The starting design is an 81-residue minibinder that lays two helices against its target, a DUF1877 family protein from Actinomycetes.

Target sequence: MSTHVMYARFSPEQLVRYADDWYAVVEWYGEQDESDVPTVSIPKKSIDLFEFLLSDTGTPVTLYTLGIEEGTIRQPEDVEPWLLSEVGEFFEPWCVTPAGVTALAAALGRHTFDALVARADPAKMAAAKVALVPDRGRRKDFDKSHYEELAGFLADAAAAGEGLIVFYED

Starting binder sequence: NNIEKIRQALKFVRRIFKILKKTKNPKKQRKFLRIIEILFDLIFKFAKKAGYPNKGLLEKVLKALKEVLKFVKERKKKEKQ

Computed backbone of the complex, before any changes:
Amino acid sequence: MSTHVMYARFSPEQLVRYADDWYAVVEWYGEQDESDVPTVSIPKKSIDLFEFLLSDTGTPVTLYTLGIEEGTIRQPEDVEPWLLSEVGEFFEPWCVTPAGVTALAAALGRHTFDALVARADPAKMAAAKVALVPDRGRRKDFDKSHYEELAGFLADAAAAGEGLIVFYED
Amino acid sequence: NNIEKIRQALKFVRRIFKILKKTKNPKKQRKFLRIIEILFDLIFKFAKKAGYPNKGLLEKVLKALKEVLKFVKERKKKEKQ
């Protein structure tokens, strides 16, 4: 199974409550299939490619980690930090504020995927260990389709004044 | 203190197990079970380092493990139906 990044849209009010309650986030994630919260799931390799391609646009973006100035989810007070670090895969969900979503939507919306690829230096891509997925059978325009899906998802969330919670799935 | 680490990890097992029992998606169940597995590995590591000195606590650990294993067994049975 390939690694994916899942983005889930939440109202500002939901984000305030989830950002303060790590167990509520984990519980929502476990029951996510029964939720009507809009989500999108993008391959990690595509996310890495998008971040690389956008790096020279004058506004760096980070699409799967929230260390780019967004809020962290408050760790549970009844579990010591050393113990959370041992199970790291699951306490890494991040919040993106509505303002953060607006910035990400603008960054992706300023460019077409084709324009980003046309300006990219193949040697720099190889050095960064990113590449397009080859067109084979049902995988035509694989990365382009995911870029457009993510850009549209972010634009919709921004228009709704929503934020996100972001999950790393492998 | 290894005993305290066992107690903390067991408490976390119970919290994650409560969430696992509410989880229907098999992929997400496996993620929570992996977390629980890591926690039990830590518990037994600390129990070995402590020389297994606290019978009451070890009994609680084994009870929790049996509950998790029973849950896994029942879920696998339902998945084959």
């Amino acid at each position: 199974m390939s690694t994916h990044v899942m983005y889930a849209r939440f109202s500002p009010e939901q984000l305030v409550r989830y950002a303060d309650d790590w167990y509520a986030v984990v519980e929502w994630y476990g029951e996510q299939d029964e939720s009507d919260v809009p989500t999108v799931s993008i391959p990690k390799k595509s996310i890495d490619l998008f971040e690389f391609l956008l790096s020279d646009t004058g506004t760096p973006v980070t699409l799967y980690t929230l260390g780019i100035e967004e809020g962290t989810i408050r760790q549970p007070e009844d579990v010591e930090p050393w113990l959370l670090s041992e199970v790291g895969e699951f306490f890494e969900p991040w919040c993106v504020t509505p303002a953060g979503v607006t910035a990400l939507a603008a960054a992706l919306g300023r460019h077409t995927f084709d324009a980003l690829v046309a300006r990219a230096d193949p040697a720099k891509m190889a050095a960064a260990k990113v590449a397009l997925v080859p067109d084979r059978g049902r995988r035509k325009d694989f990365d382009k389709s995911h870029y457009e899906e993510l850009a549209g998802f972010l634009a919709d969330a921004a228009a709704a004044g929503e934020g996100l919670i972001v999950f790393y799935e492998d | 203190n290894n005993i305290e680490k066992i107690r903390q990890a067991l408490k976390f097992v119970r919290r994650i197990f409560k969430i696992l029992k509410k989880t229907k998606n098999p992929k997400k169940q496996r993620k929570f079970l992996r977390i629980i597995e890591i926690l039990f590995d830590l518990i037994f590591k600390f129990a070995k380092k402590a020389g297994y000195p606290n019978k009451g606590l070890l009994e609680k650990v084994l009870k929790a493990l049996k509950e998790v294993l029973k849950f896994v067994k029942e879920r696998k049975k339902k998945e084959k139906q």

The binder's Phe12, Ile16, Ile35 and Leu39 cover a hydrophobic patch that includes the target's Trp22, Leu83 and Val87, while polar side chains meet acidic residues around it. Every structure and binding outcome here comes from computation, not measurement. Each step makes one edit to the parent sequence, the best design so far.

Q: The binder's Ile35, in helix 2, rests on the target's Val87. True or false: isoleucine 35 to arginine weakens predicted binding.

A: False; it barely shifts, and the parent sequence stays. Arg35 touches Val87, Phe90 and Phe91, hydrogen-bonds to the Val87 backbone and forms a salt bridge with Asp170. Losses elsewhere may offset these gains.

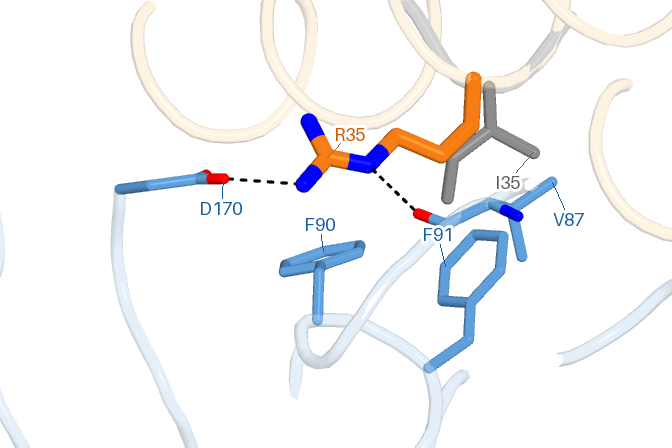
Isoleucine 35 to arginine, with the old side chain gray, the new one orange and the target's Val87, Phe90, Phe91 and Asp170 blue. These views use one predicted model apiece and draw its polar contacts as dashes; some don't hold up in repeat predictions, and the text doesn't count them.

Q: The binder's Ala9, in helix 1, touches the target's Leu83. Would the binder be expected to bind better or worse after alanine 9 to valine?

A: Neither, it should be similar, so alanine stays. Valine meets the same leucine, and its extra bulk finds no new partner.

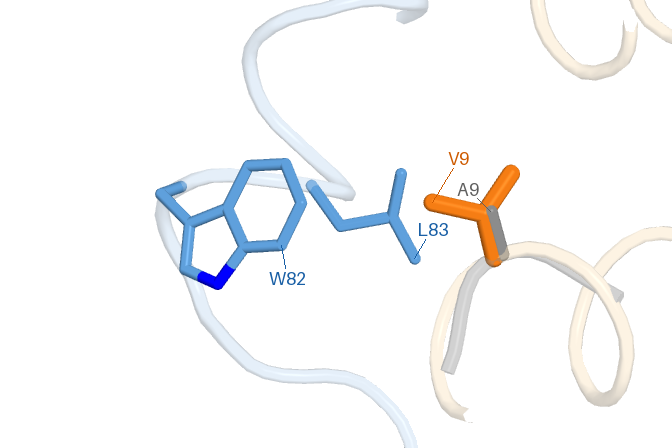
Alanine 9 to valine, beside the target's Trp82 and Leu83.

Q: The binder's Leu42, in helix 2, lies against the target's Glu86. If leucine 42 were changed to phenylalanine, would predicted binding suffer?

A: Yes, it would, and leucine is retained. Phenylalanine also touches Glu86, so the contacts leave the decline unexplained.

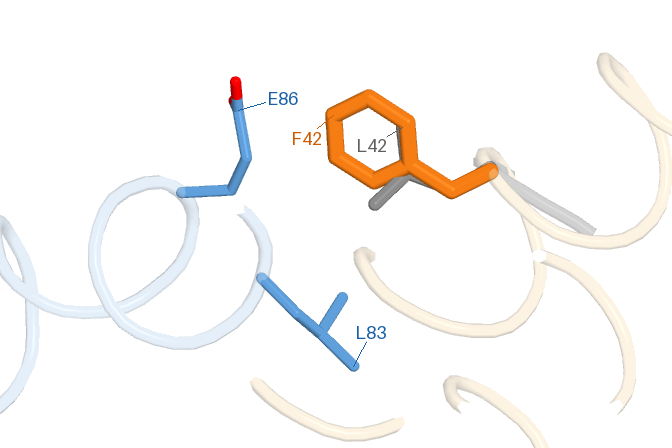
Leucine 42 to phenylalanine, near the target's Leu83 and Glu86.

Q: The binder's Lys28, early in helix 2, contacts the target's Tyr29 and Gly30 and hydrogen-bonds to Gln32 and the Tyr29 backbone. Suppose lysine 28 to tyrosine were present. Would the modelled binder be poorer?

A: No, better, and this becomes the parent sequence. Tyr28 lies across Tyr29, Gly30 and Gln32, keeping the Gln32 hydrogen bond. Its broad ring probably covers this helix end well. The binder's Lys27 and Lys31 also gain salt bridges to the target's Glu169 and Asp170, respectively.

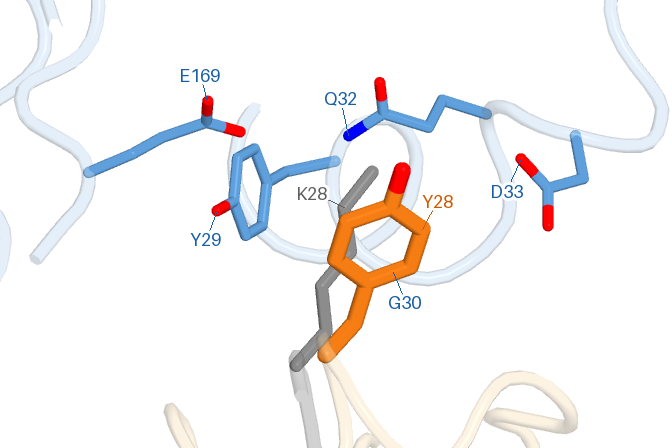
Lysine 28 to tyrosine, with the target's Tyr29, Gly30, Gln32, Asp33 and Glu169.

Q: With that ring covering three target residues, does predicted binding get worse or better after tyrosine 28 to glutamine?

A: Worse, most likely, so tyrosine stays. Glutamine still reaches Tyr29 and Gly30 but loses Gln32, and two salt bridges elsewhere disappear. A slimmer, polar side chain may cover too little surface.

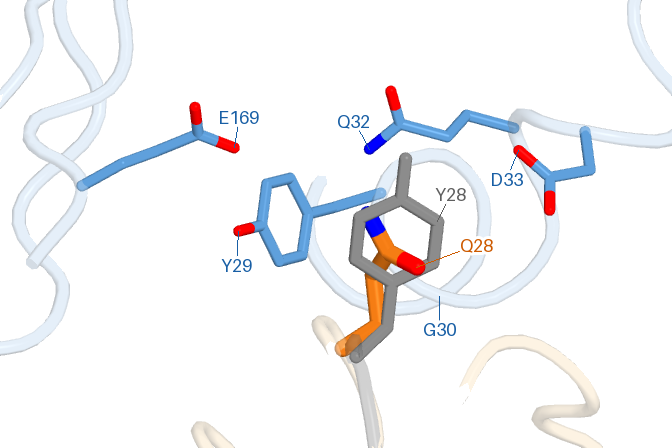
Tyrosine 28 to glutamine, with the target's Tyr29, Gly30, Gln32, Asp33 and Glu169.

Q: The binder's Lys5, in helix 1, leans on the target's Trp82. True or false: lysine 5 to arginine makes a weaker binder in the model.

A: False; binding hardly moves, and lysine stays. Arginine leans on the same ring, plausibly because both side chains are long and positively charged.

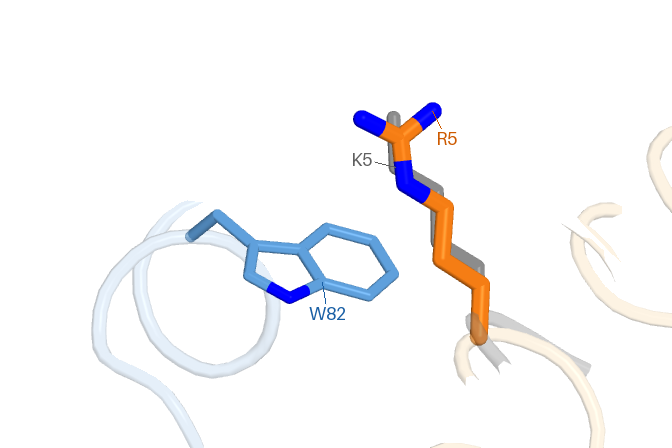
Lysine 5 to arginine, against the target's Trp82.

Q: The binder's Arg15, in helix 1, touches the target's Tyr23 and forms a salt bridge with Asp78. Would predicted binding be better or worse after arginine 15 to leucine?

A: Worse, apparently, so arginine remains. Leucine keeps the Tyr23 contact but cannot pair with Asp78, which suggests that positive charge helps here.

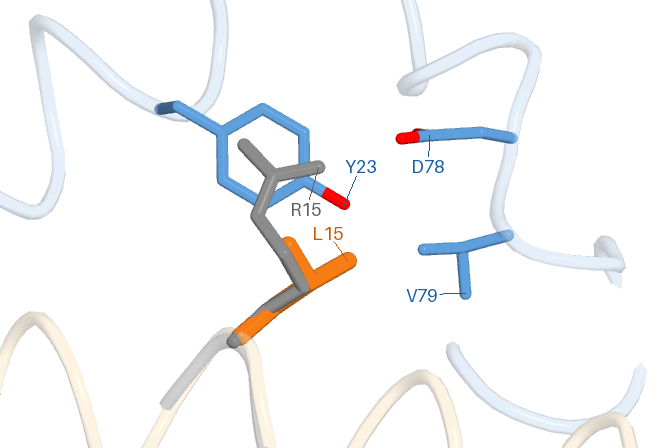
Arginine 15 to leucine, near the target's Tyr23, Asp78 and Val79.

Q: The binder's Gln8, in helix 1, touches the target's Glu80 and hydrogen-bonds to Trp82. If glutamine 8 became serine, would modelled binding suffer?

A: No, it would hold steady, and the parent sequence stands. The shorter serine only grazes Glu80 and Leu83, so the lost hydrogen bond seems to matter little.

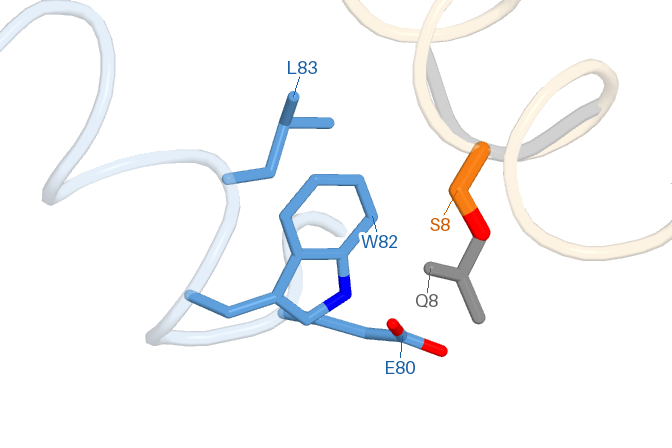
Glutamine 8 to serine, near the target's Glu80, Trp82 and Leu83.

Q: The binder's Lys22, late in helix 1, forms a salt bridge with the target's Glu27. Suppose lysine 22 to asparagine were present. Would a poorer binder be predicted?

A: No, one about as good as before, and lysine stays. Asparagine gives up the bridge and just brushes Glu31. Water may compete with such a peripheral charge pair, limiting its value.

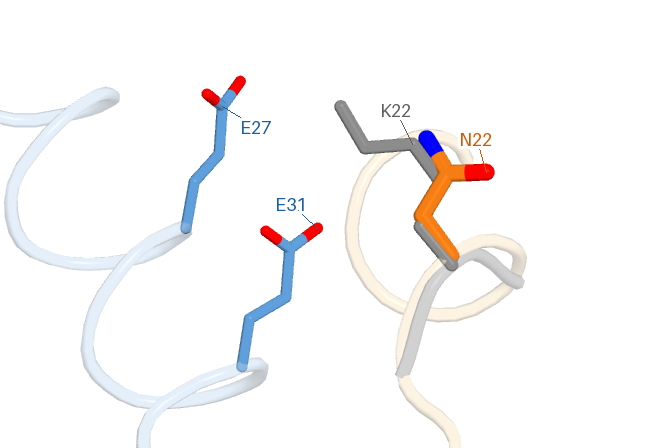
Lysine 22 to asparagine, near the target's Glu27 and Glu31.

Q: The binder's Ile38, in helix 2, sits against the target's Phe90. Does computed binding get worse or better with isoleucine 38 to histidine?

A: Better, most likely, and the edit is carried forward. Histidine keeps the Phe90 contact while touching and hydrogen-bonding to Glu86. A polar ring seems well suited to a spot between an aromatic and an acidic residue.

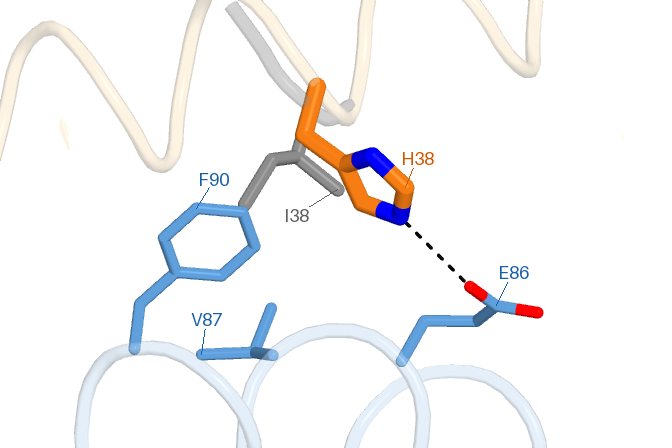
Isoleucine 38 to histidine, with the target's Glu86, Val87 and Phe90.

Q: The binder's Phe12, in helix 1, nestles among the target's Trp22, Tyr23, Val79, Leu83 and Val87. True or false: phenylalanine 12 to methionine weakens predicted binding.

A: False, it strengthens it, and methionine joins the parent sequence. It touches the same residues, so the contacts alone do not explain the gain, though a flexible chain may fit the pocket more easily. Elsewhere, the binder's Tyr28 gains a hydrogen bond to the target's Asp33.

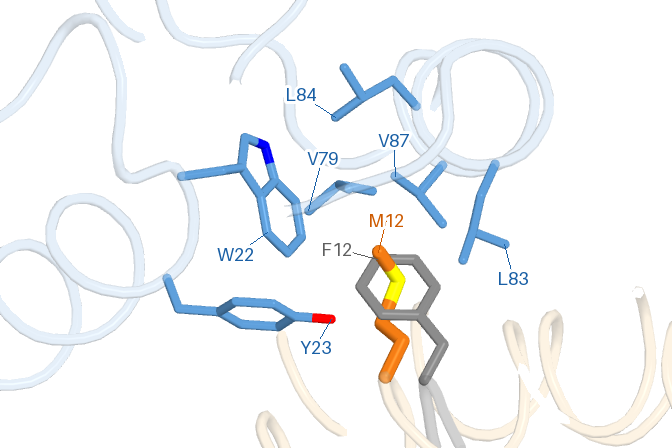
Phenylalanine 12 to methionine, among the target's Trp22, Tyr23, Val79, Leu83, Leu84 and Val87.

Q: The binder's Tyr28 now covers the target's Tyr29, Gly30 and Gln32 and hydrogen-bonds to Gln32 and Asp33. Would predicted binding be better or worse after tyrosine 28 to isoleucine?

A: Neither, it should be similar, and tyrosine stays. Isoleucine touches Tyr29 and Gln32 without either hydrogen bond. Since lysine and glutamine both trail tyrosine, nonpolar bulk probably matters more here than hydrogen bonding.

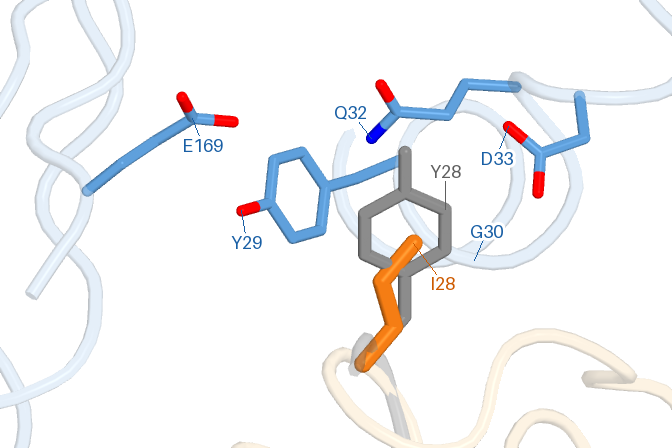
Tyrosine 28 to isoleucine, with the target's Tyr29, Gly30, Gln32, Asp33 and Glu169.

Q: The binder's Ala9 now only grazes the target's Leu83. If alanine 9 were changed to leucine, would predicted binding suffer?

A: Yes, severely, so alanine stays. Leucine presses on Trp82 and Leu83, and the binder's Gln8 and Tyr28 lose their hydrogen bonds to Trp82 and Asp33, respectively. The gap apparently accommodates valine, whereas the longer leucine may wedge the surfaces apart.

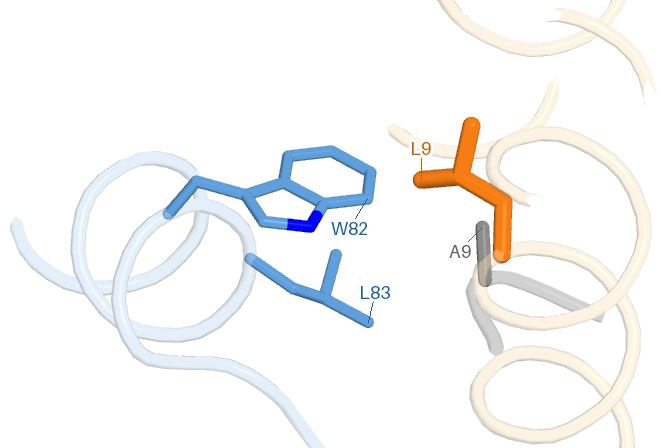
Alanine 9 to leucine, beside the target's Trp82 and Leu83.

Q: The binder's Lys27, in helix 2, forms a salt bridge with the target's Glu169. Suppose lysine 27 to arginine were present. Would the modelled binder be poorer?

A: No, about as good as before, and lysine stays. Arginine makes only glancing contact with Glu169 and Asp170, suggesting that this bridge is dispensable.

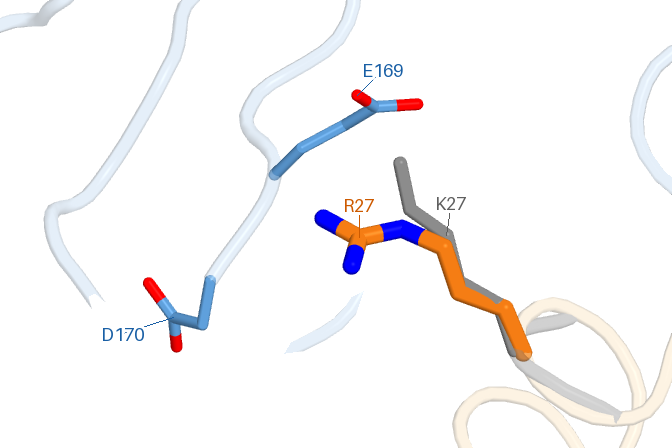
Lysine 27 to arginine, near the target's Glu169 and Asp170.

Q: The binder's Ile35 now contacts the target's Val87, Phe90 and Phe91. Does predicted binding get worse or better with isoleucine 35 to alanine?

A: Worse, most likely, so isoleucine remains. Alanine touches only Phe91. The site seems to need enough carbon to cover the patch, which isoleucine and arginine's long stem both supply.

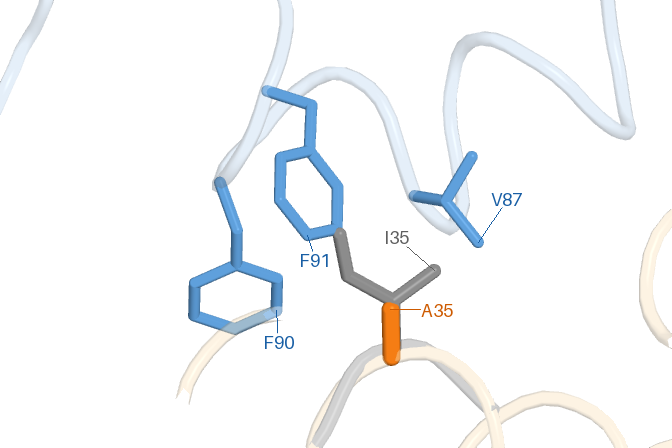
Isoleucine 35 to alanine, with the target's Val87, Phe90 and Phe91.

The best design carries lysine 28 to tyrosine, isoleucine 38 to histidine and phenylalanine 12 to methionine. It is predicted to bind far better than the start, and its interface is modelled with confidence.

Final binder sequence: NNIEKIRQALKMVRRIFKILKKTKNPKYQRKFLRIIEHLFDLIFKFAKKAGYPNKGLLEKVLKALKEVLKFVKERKKKEKQ

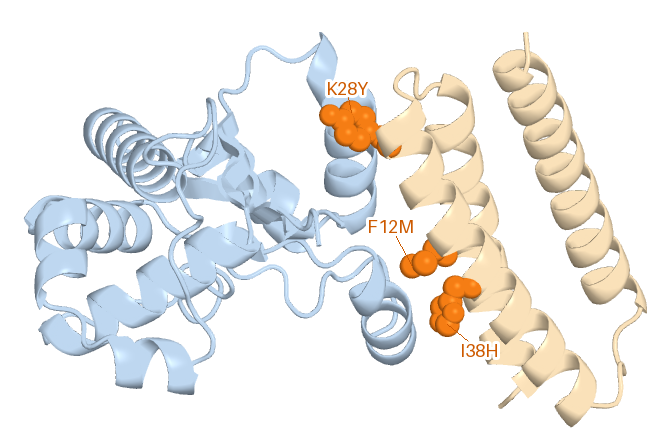
The final complex, with the target pale blue, the binder pale orange and the changed side chains as orange spheres.

The predictions favor a well-fitted hydrophobic center: methionine at binder position 12 in the target's pocket around Trp22 and Leu83, and a substantial side chain at 35 over Val87, Phe90 and Phe91. Around it, they favor nonpolar bulk at 28 against the target's Tyr29 and Gln32, and histidine at 38 between Glu86 and Phe90. Arginine is preferred to leucine at 15, although its salt bridge is absent from the final model. Binder positions 5, 8, 22 and 27 tolerate the polar replacements tried.

The predictions argue against trimming position 35 to alanine, putting glutamine at 28 or enlarging 42 to phenylalanine. Above all, they favor keeping position 9 small, with alanine or valine rather than leucine beside the target's Trp82 and Leu83.